The starting design was a 70-residue minibinder modelled against an NAD dependent epimerase/dehydratase family protein from the Terrabacteria group.

Target sequence: MVRVPPITHSGLDRHGFARTLIALAKAKGFSGYPGDGGNRWPAGHTRDVARVFRLAVERAPAGSRLHAAGEPGIPVRDIARSIGDHLGIPTRSVAPDDVVDHFGFLAALIGLDNPVSTARTRKLLGWEPTHPGLLADFATGDYFDDGAADSMRI

Starting binder sequence: SISFNEMKVDLKYNLGIEMAKELKVKIKIIFDEDHPGDLDHIKKIIFTTKKATIELFVDDDGEVILKITQ

Folding the sequences together gives this model.
Amino acid sequence: MVRVPPITHSGLDRHGFARTLIALAKAKGFSGYPGDGGNRWPAGHTRDVARVFRLAVERAPAGSRLHAAGEPGIPVRDIARSIGDHLGIPTRSVAPDDVVDHFGFLAALIGLDNPVSTARTRKLLGWEPTHPGLLADFATGDYFDDGAADSMRI
Amino acid sequence: SISFNEMKVDLKYNLGIEMAKELKVKIKIIFDEDHPGDLDHIKKIIFTTKKATIELFVDDDGEVILKITQ
Repeated sequence: MVRVPPITHSGLDRHGFARTLIALAKAKGFSGYPGDGGNRWPAGHTRDVARVFRLAVERAPAGSRLHAAGEPGIPVRDIARSIGDHLGIPTRSVAPDDVVDHFGFLAALIGLDNPVSTARTRKLLGWEPTHPGLLADFATGDYFDDGAADSMRI
Repeated sequence: SISFNEMKVDLKYNLGIEMAKELKVKIKIIFDEDHPGDLDHIKKIIFTTKKATIELFVDDDGEVILKITQ
């Protein structure tokens, strides 16, 4: 069994976790994180995640449990700050009483501390990520292209 | 705004495309019964290799699952 990281990102991302946070920041006028934002979320580039699945089919024993995350846990505060910086808007803590109003359907999830171990995936499959991490993808991908974000809803 | 369902559909489809490239196979998309051909209503994606059938879907708990058979 291969577990997909909640933050799976690439140039194909139109409605994923990262896109949702960017859309919230635009709508609110600031990039928010819950509490101190020290809680962590795993991430993986879609191409790196797909390669874990291919290698698992080829090499993994039956009953193997693997995480396909290239990054085992990124603090939500760091994600929010990168979004705020790219949009040119403030980054702010969202108090616990305001989390539901701010994050909507993500409110139940966004505050969880959710790091994973990828040591078994790397050892068993001989796998390493070779594509950008999340914040590098923010810097080099199309997440903040004005025309791309507005016109690519399908 | 983006919904939870749209986020899961987007993840399935994007991962399905990249898996097809990695496995060098064609995908078969199974749609919800009342939404044939609707990319917003994908029930599962099937990959058939020489060794295995692989199903990519979202389970009842909302988790993205890869099931390998054979």

All structures, and the effect of every change, were inferred from computational prediction rather than measured.

The binder's first helix ran from a hydrophobic patch at target F17 and F105, past the target's L12–G16 loop, to a target helix bearing R47 and R54. Binder strands 3 and 4 covered target F53 and V57, and strand 4 also lay against the target's N-terminal strand. This design served as the initial lead.

The first design made the change I65V in strand 4, where the isoleucine rested on target M1. It was predicted to be harmless but no improvement, and was not kept. Valine still reached M1, suggesting that the extra carbon contributed little.

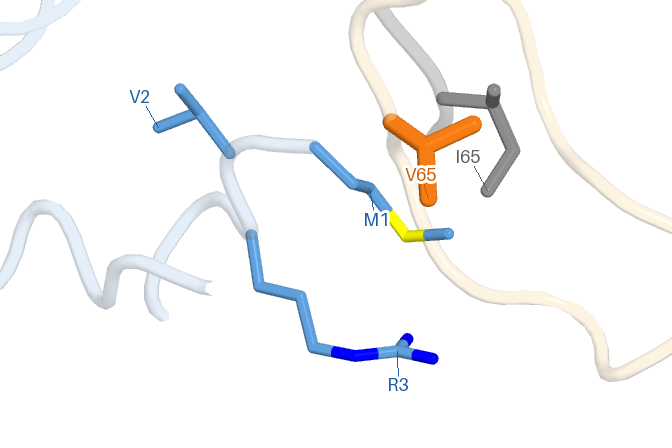
I65V beside target M1, V2 and R3, with the old side chain gray, the new one orange and target residues blue. Here and below, any dashes link polar atoms that lie close in one sampled model; only those that persist from model to model count as bonds in the text.

E22D shortened a helix glutamate that lay against target A50 and R51 and formed a salt bridge with target R54. Predicted affinity decreased. No reliable pose emerged, though aspartate may have been too short to pair well with the arginine.

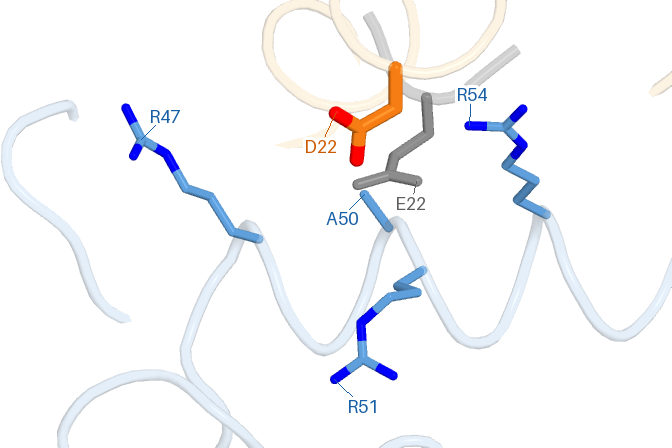
E22D with target R47, A50, R51 and R54.

I2H/F4Y/M7T/L23Y altered four hydrophobic residues in or just before the helix. I2 had touched target H15, R19 and T20; F4, target F105; M7, target G16, F17, F105 and L106; and L23, target R54. The set was predicted to be harmful, and the binder could not be placed with confidence. Added polarity may have suited these surfaces poorly, but no single change could be blamed.

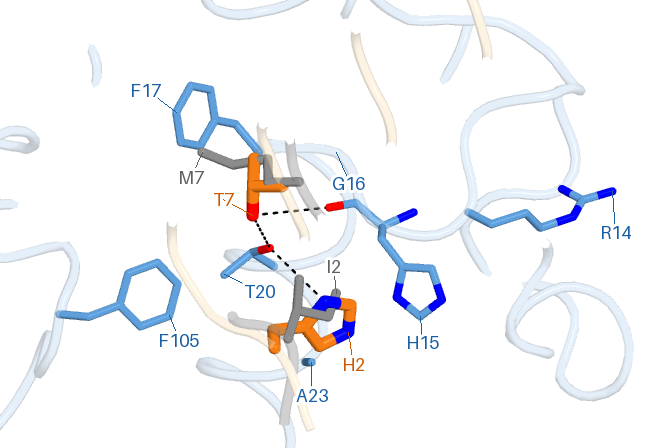
M7T and I2H near target H15, G16, F17, T20 and F105.

L66V replaced a strand 4 leucine that contacted target F53. It was predicted to stabilize the complex and became the current lead. V66 retained that contact and formed a backbone-to-backbone hydrogen bond with target V2, while binder A52 reached target V57. Valine favors β-strands and probably helped the two strands pair.

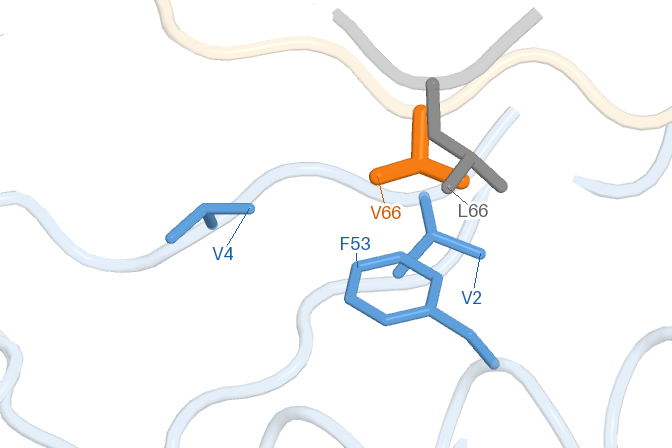
L66V with target V2, V4 and F53.

I54L changed a strand 3 residue that sat against target V57. Predicted affinity increased, and the change was carried forward. L54 still met V57, binder K51 joined it there, and binder V64 gained a backbone hydrogen bond with target V4. The different branching may have let the sheet settle closer.

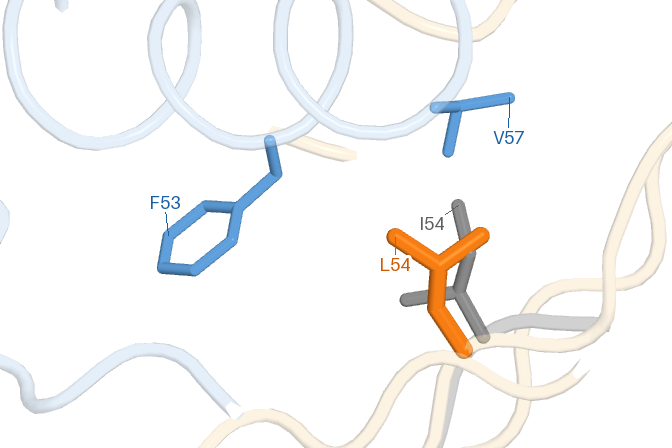
I54L beside target F53 and V57.

Y13F removed the hydroxyl from a helix residue with no consistent target contact. Predicted affinity was essentially unchanged, so the current lead stood. F13 likewise made no lasting contact, and a salt bridge between binder E63 and target R3 disappeared at no evident cost.

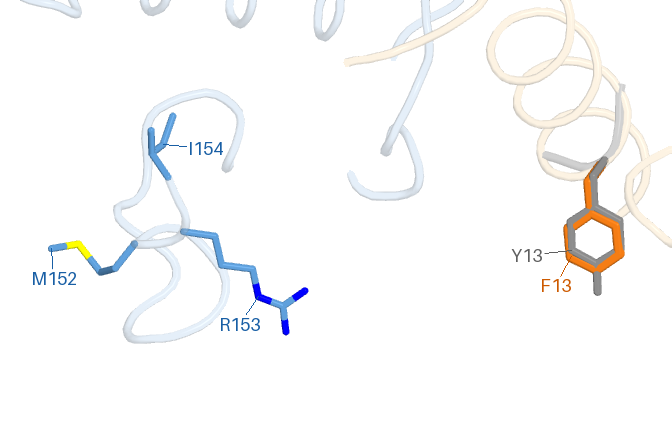
Y13F with target M152, R153 and I154.

E18I replaced a helix glutamate that touched target L12 and T46 and formed a salt bridge with target R47. It was predicted to destabilize the complex. Isoleucine touched all three and added target A50, but the extra packing apparently could not replace the charge pair.

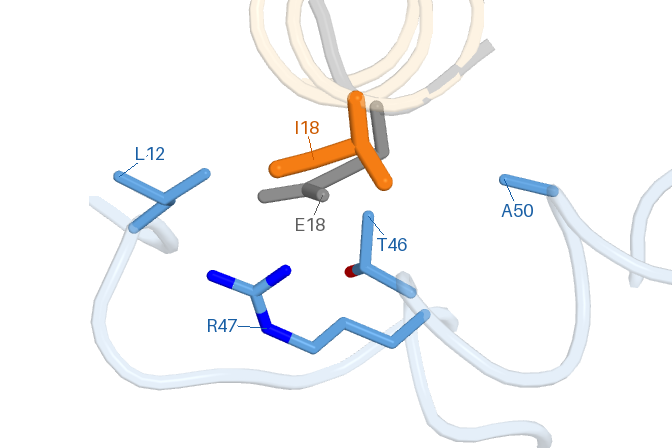
E18I among target L12, T46, R47 and A50.

E18L/E22Q/L39D/I68Y changed the glutamates paired with target R47 and R54, a loop leucine without a regular partner, and a strand isoleucine on target V57. Predicted affinity decreased sharply, and no dependable pose was obtained. Losing both salt bridges was a plausible cause, although the other changes could have contributed.

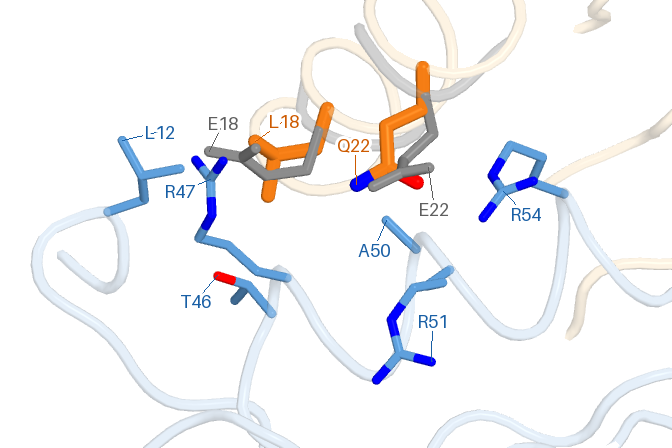
E18L and E22Q with target L12, T46, R47, A50, R51 and R54.

E6I altered a helix residue that only grazed target H15. It was predicted to be helpful and entered the current lead. I6 settled against H15, while binder I2 lost its contact there. A nonpolar side chain probably covered the histidine ring better.

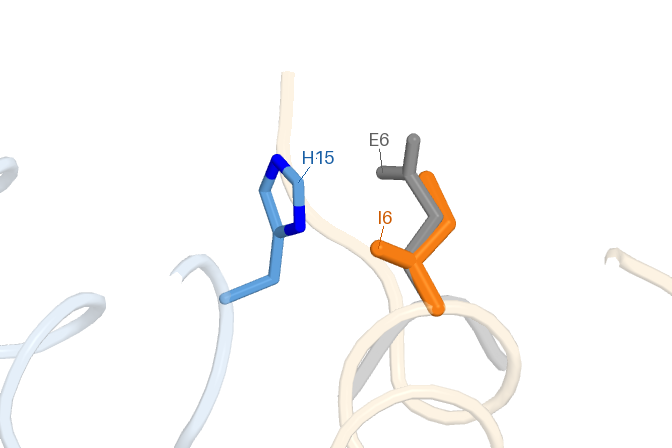
E6I beside target H15.

D10Q replaced a helix aspartate that hydrogen-bonded to the backbone of target R14 and H15, close to the like-charged target D13. Predicted affinity decreased. Glutamine kept those bonds, added one to D13 and reached target I154, so the contacts did not explain the loss.

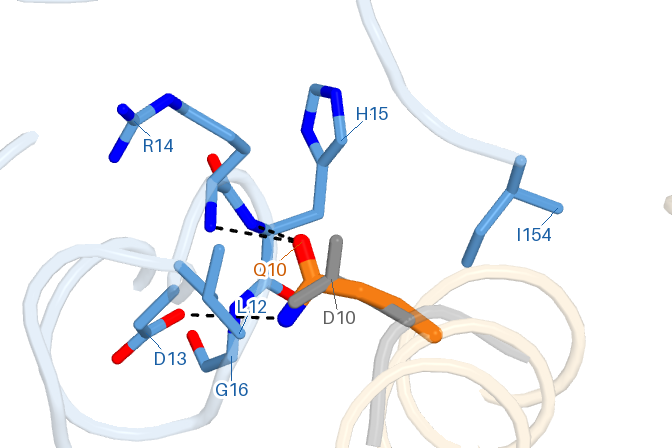
D10Q with target D13, R14, H15 and I154.

S3N/I65V combined a change at a loop serine that brushed target F105 with one at the strand isoleucine now lying on target M1 and R3. The pair was predicted to stabilize the complex, and both were kept. Their own contacts stayed the same, but binder D10 gained a hydrogen bond to the target G16 backbone and binder K67 reached target M1. The earlier neutral result for I65V hinted at a role for S3N, though it came from a different lead.

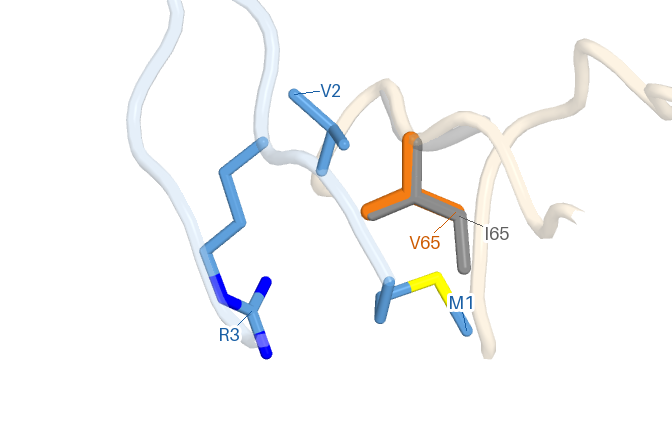
I65V with target M1, V2 and R3.

D10N/D38R/L39Y/K67Q changed the aspartate bonded to the target's R14–G16 backbone, two loop residues with little or no target contact, and the lysine on target M1. The combination was predicted to be harmless, without a gain, and was set aside. N10 bonded to target D13, R14 and H15 but no longer G16. Binder Y39 leaned on target I154, Q67 stayed on target M1, and R38 found no steady partner. Small gains and losses may have cancelled.

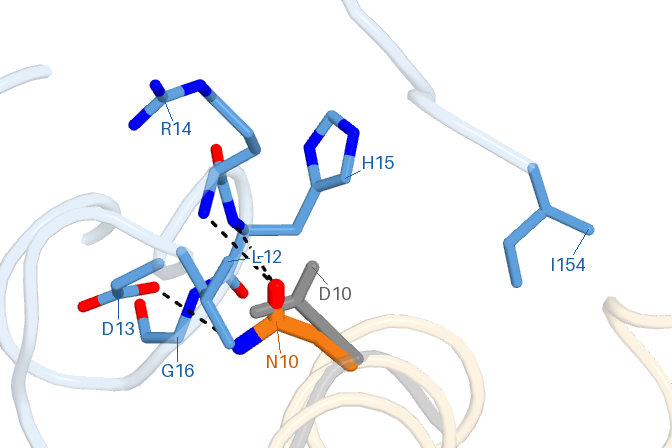
D10N near target D13, R14, H15 and G16.

In F4L/D10S/L11I/Q70R, F4 had covered target F105, L106 and L109, and L11 had touched target V4 and T8. D10 had bonded to the target's R14–G16 backbone, and Q70 to that of target V57. The design was predicted to be harmful. R70 gained hydrogen bonds, but L4 kept only F105, S10 lost the backbone bonds, and I11 merely skimmed target P6 and T8. The combined losses along the helix probably outweighed the terminal gain.

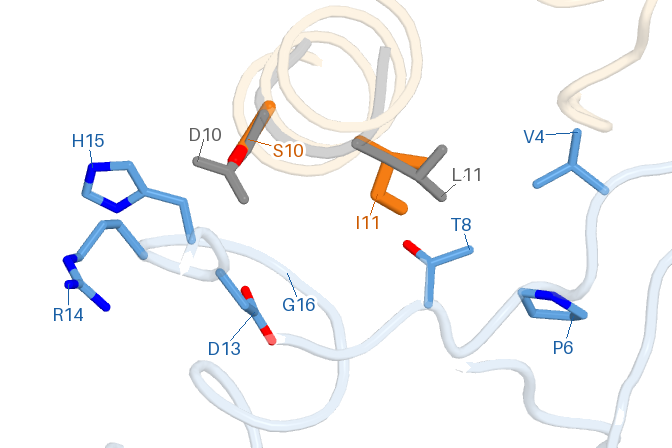
D10S and L11I with target V4, P6, T8, R14, H15 and G16.

N3R/Q70I replaced a loop asparagine in faint contact with target F105 and the glutamine bonded to the target V57 backbone. Predicted affinity decreased. The arginine lay against F105, but I70 had no sustained contact, and binder D10 lost its bond to target G16. The missing hydrogen bonds may have mattered, though neither change was tested alone.

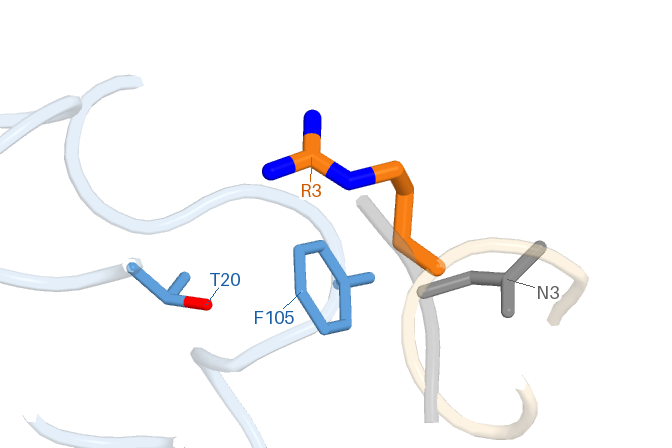
N3R near target T20 and F105.

E22Q neutralized the helix glutamate that touched target A50 and R51 and paired with target R54. It was predicted to destabilize the complex. Glutamine hydrogen-bonded to the backbone of target R47 and R51, but the R54 salt bridge vanished, as did the one from binder E18 to R47. Together with E22D, this suggested that both charge and length mattered here.

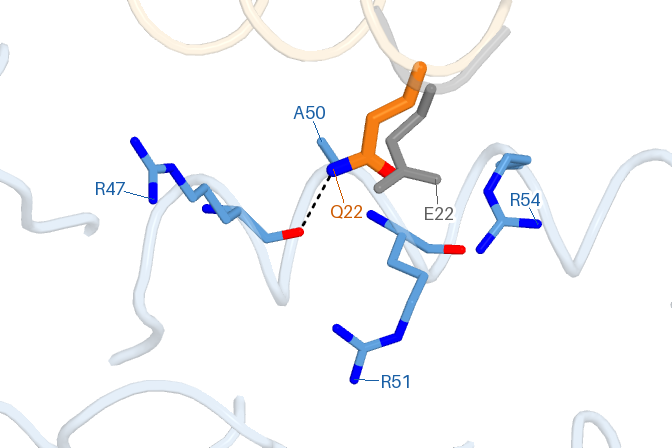
E22Q with target R47, A50, R51 and R54.

N14E changed a helix asparagine that rested on target L12 and hydrogen-bonded to its backbone. It was predicted to be very harmful. Glutamate bonded instead to the backbone of target D13 and R14, bringing its charge near that of D13, and binder D10, L11 and L15 each lost a contact. Repulsion and extra length probably disturbed the helix's seating.

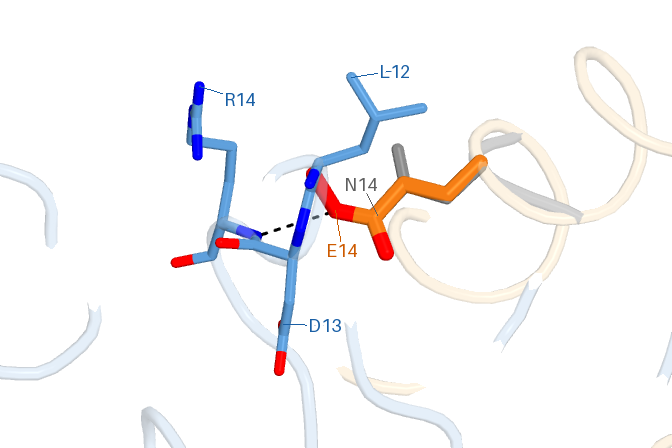
N14E beside target L12, D13 and R14.

M7F replaced the helix methionine lying on target G16, F17 and L106. Predicted affinity decreased greatly. The ring traded G16 for target L109, while binder F4 lost target F105 and L106. A rigid ring may have crowded its neighbor off a patch that flexible methionine could share.

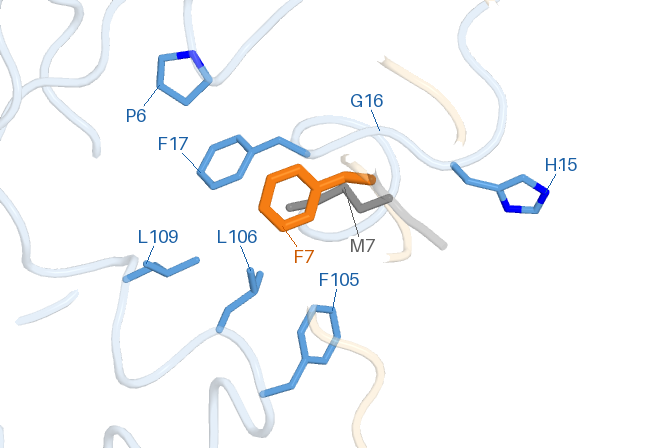
M7F among target G16, F17, F105, L106 and L109.

L11Y changed the helix leucine that contacted target V4 and T8. It was predicted to destabilize the complex strongly. Tyrosine left both for target P6, hydrogen-bonding to its backbone, and binder F4 and D10 each lost a contact. The ring was probably too large for this space.

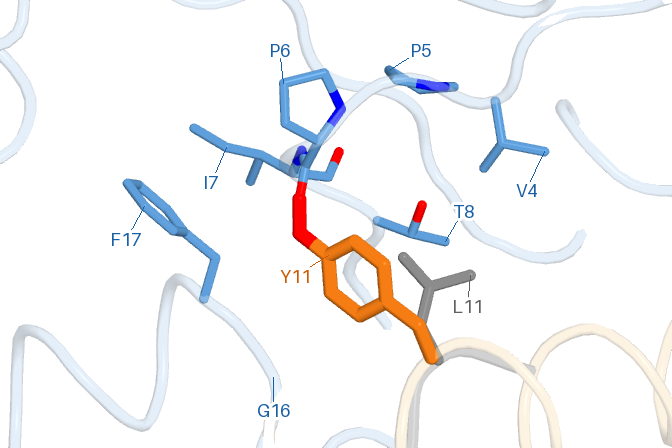
L11Y with target V4, P6 and T8.

V9S/D10E/D40L/Q70M altered a helix valine with no regular target contact, the aspartate on the target's R14–G16 backbone, a loop aspartate paired with target R153, and the glutamine bonded to target V57. Predicted affinity increased, and all four were kept. E10 held the R14 and H15 backbone bonds, lost the one to G16, and added a hydrogen bond to the H15 side chain and contact with target I154. S9 remained unengaged, while L40 and M70 gave up polar interactions for glancing contacts. D10E was a plausible contributor, but its effect was not isolated.

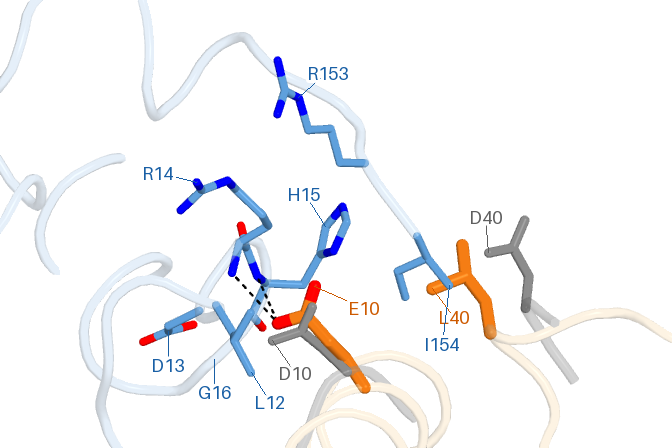
D10E and D40L with target D13, R14, H15, R153 and I154.

That design was the best overall, with predicted affinity far above the start and a confidently modelled interface. It carried S3N/E6I/V9S/D10E/D40L/I54L/I65V/L66V/Q70M.

Final binder sequence: SINFNIMKSELKYNLGIEMAKELKVKIKIIFDEDHPGDLLHIKKIIFTTKKATLELFVDDDGEVVVKITM

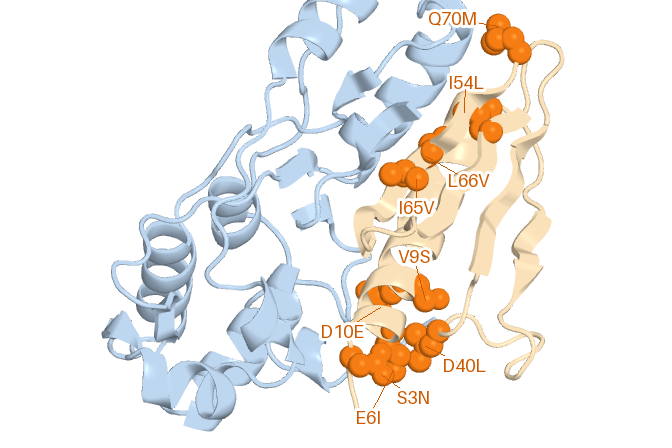
The final complex, with the target pale blue, the binder pale orange and side chains that differ from the start as orange spheres.

Against this target, the predictions favored a helix with three kinds of chemistry. At one end, hydrophobic F4 and flexible M7 shared the patch around target F105, with nonpolar I6 and medium-sized L11 nearby. In the middle, neutral N14 and an acidic residue at position 10 hydrogen-bonded to the target loop's backbone, although N10 was tolerated in one combination. At the other end, glutamates at 18 and 22 paired with target R47 and R54. Beside the helix, the predictions favored L54 against target V57 and V66 against target F53, with strand 4 paired to the target's N-terminal strand. They disfavored aromatic rings at binder positions 7 and 11, glutamine at 10, glutamate at 14, a shorter acid at 22, and loss of either helix salt bridge, even when the replacement made new contacts.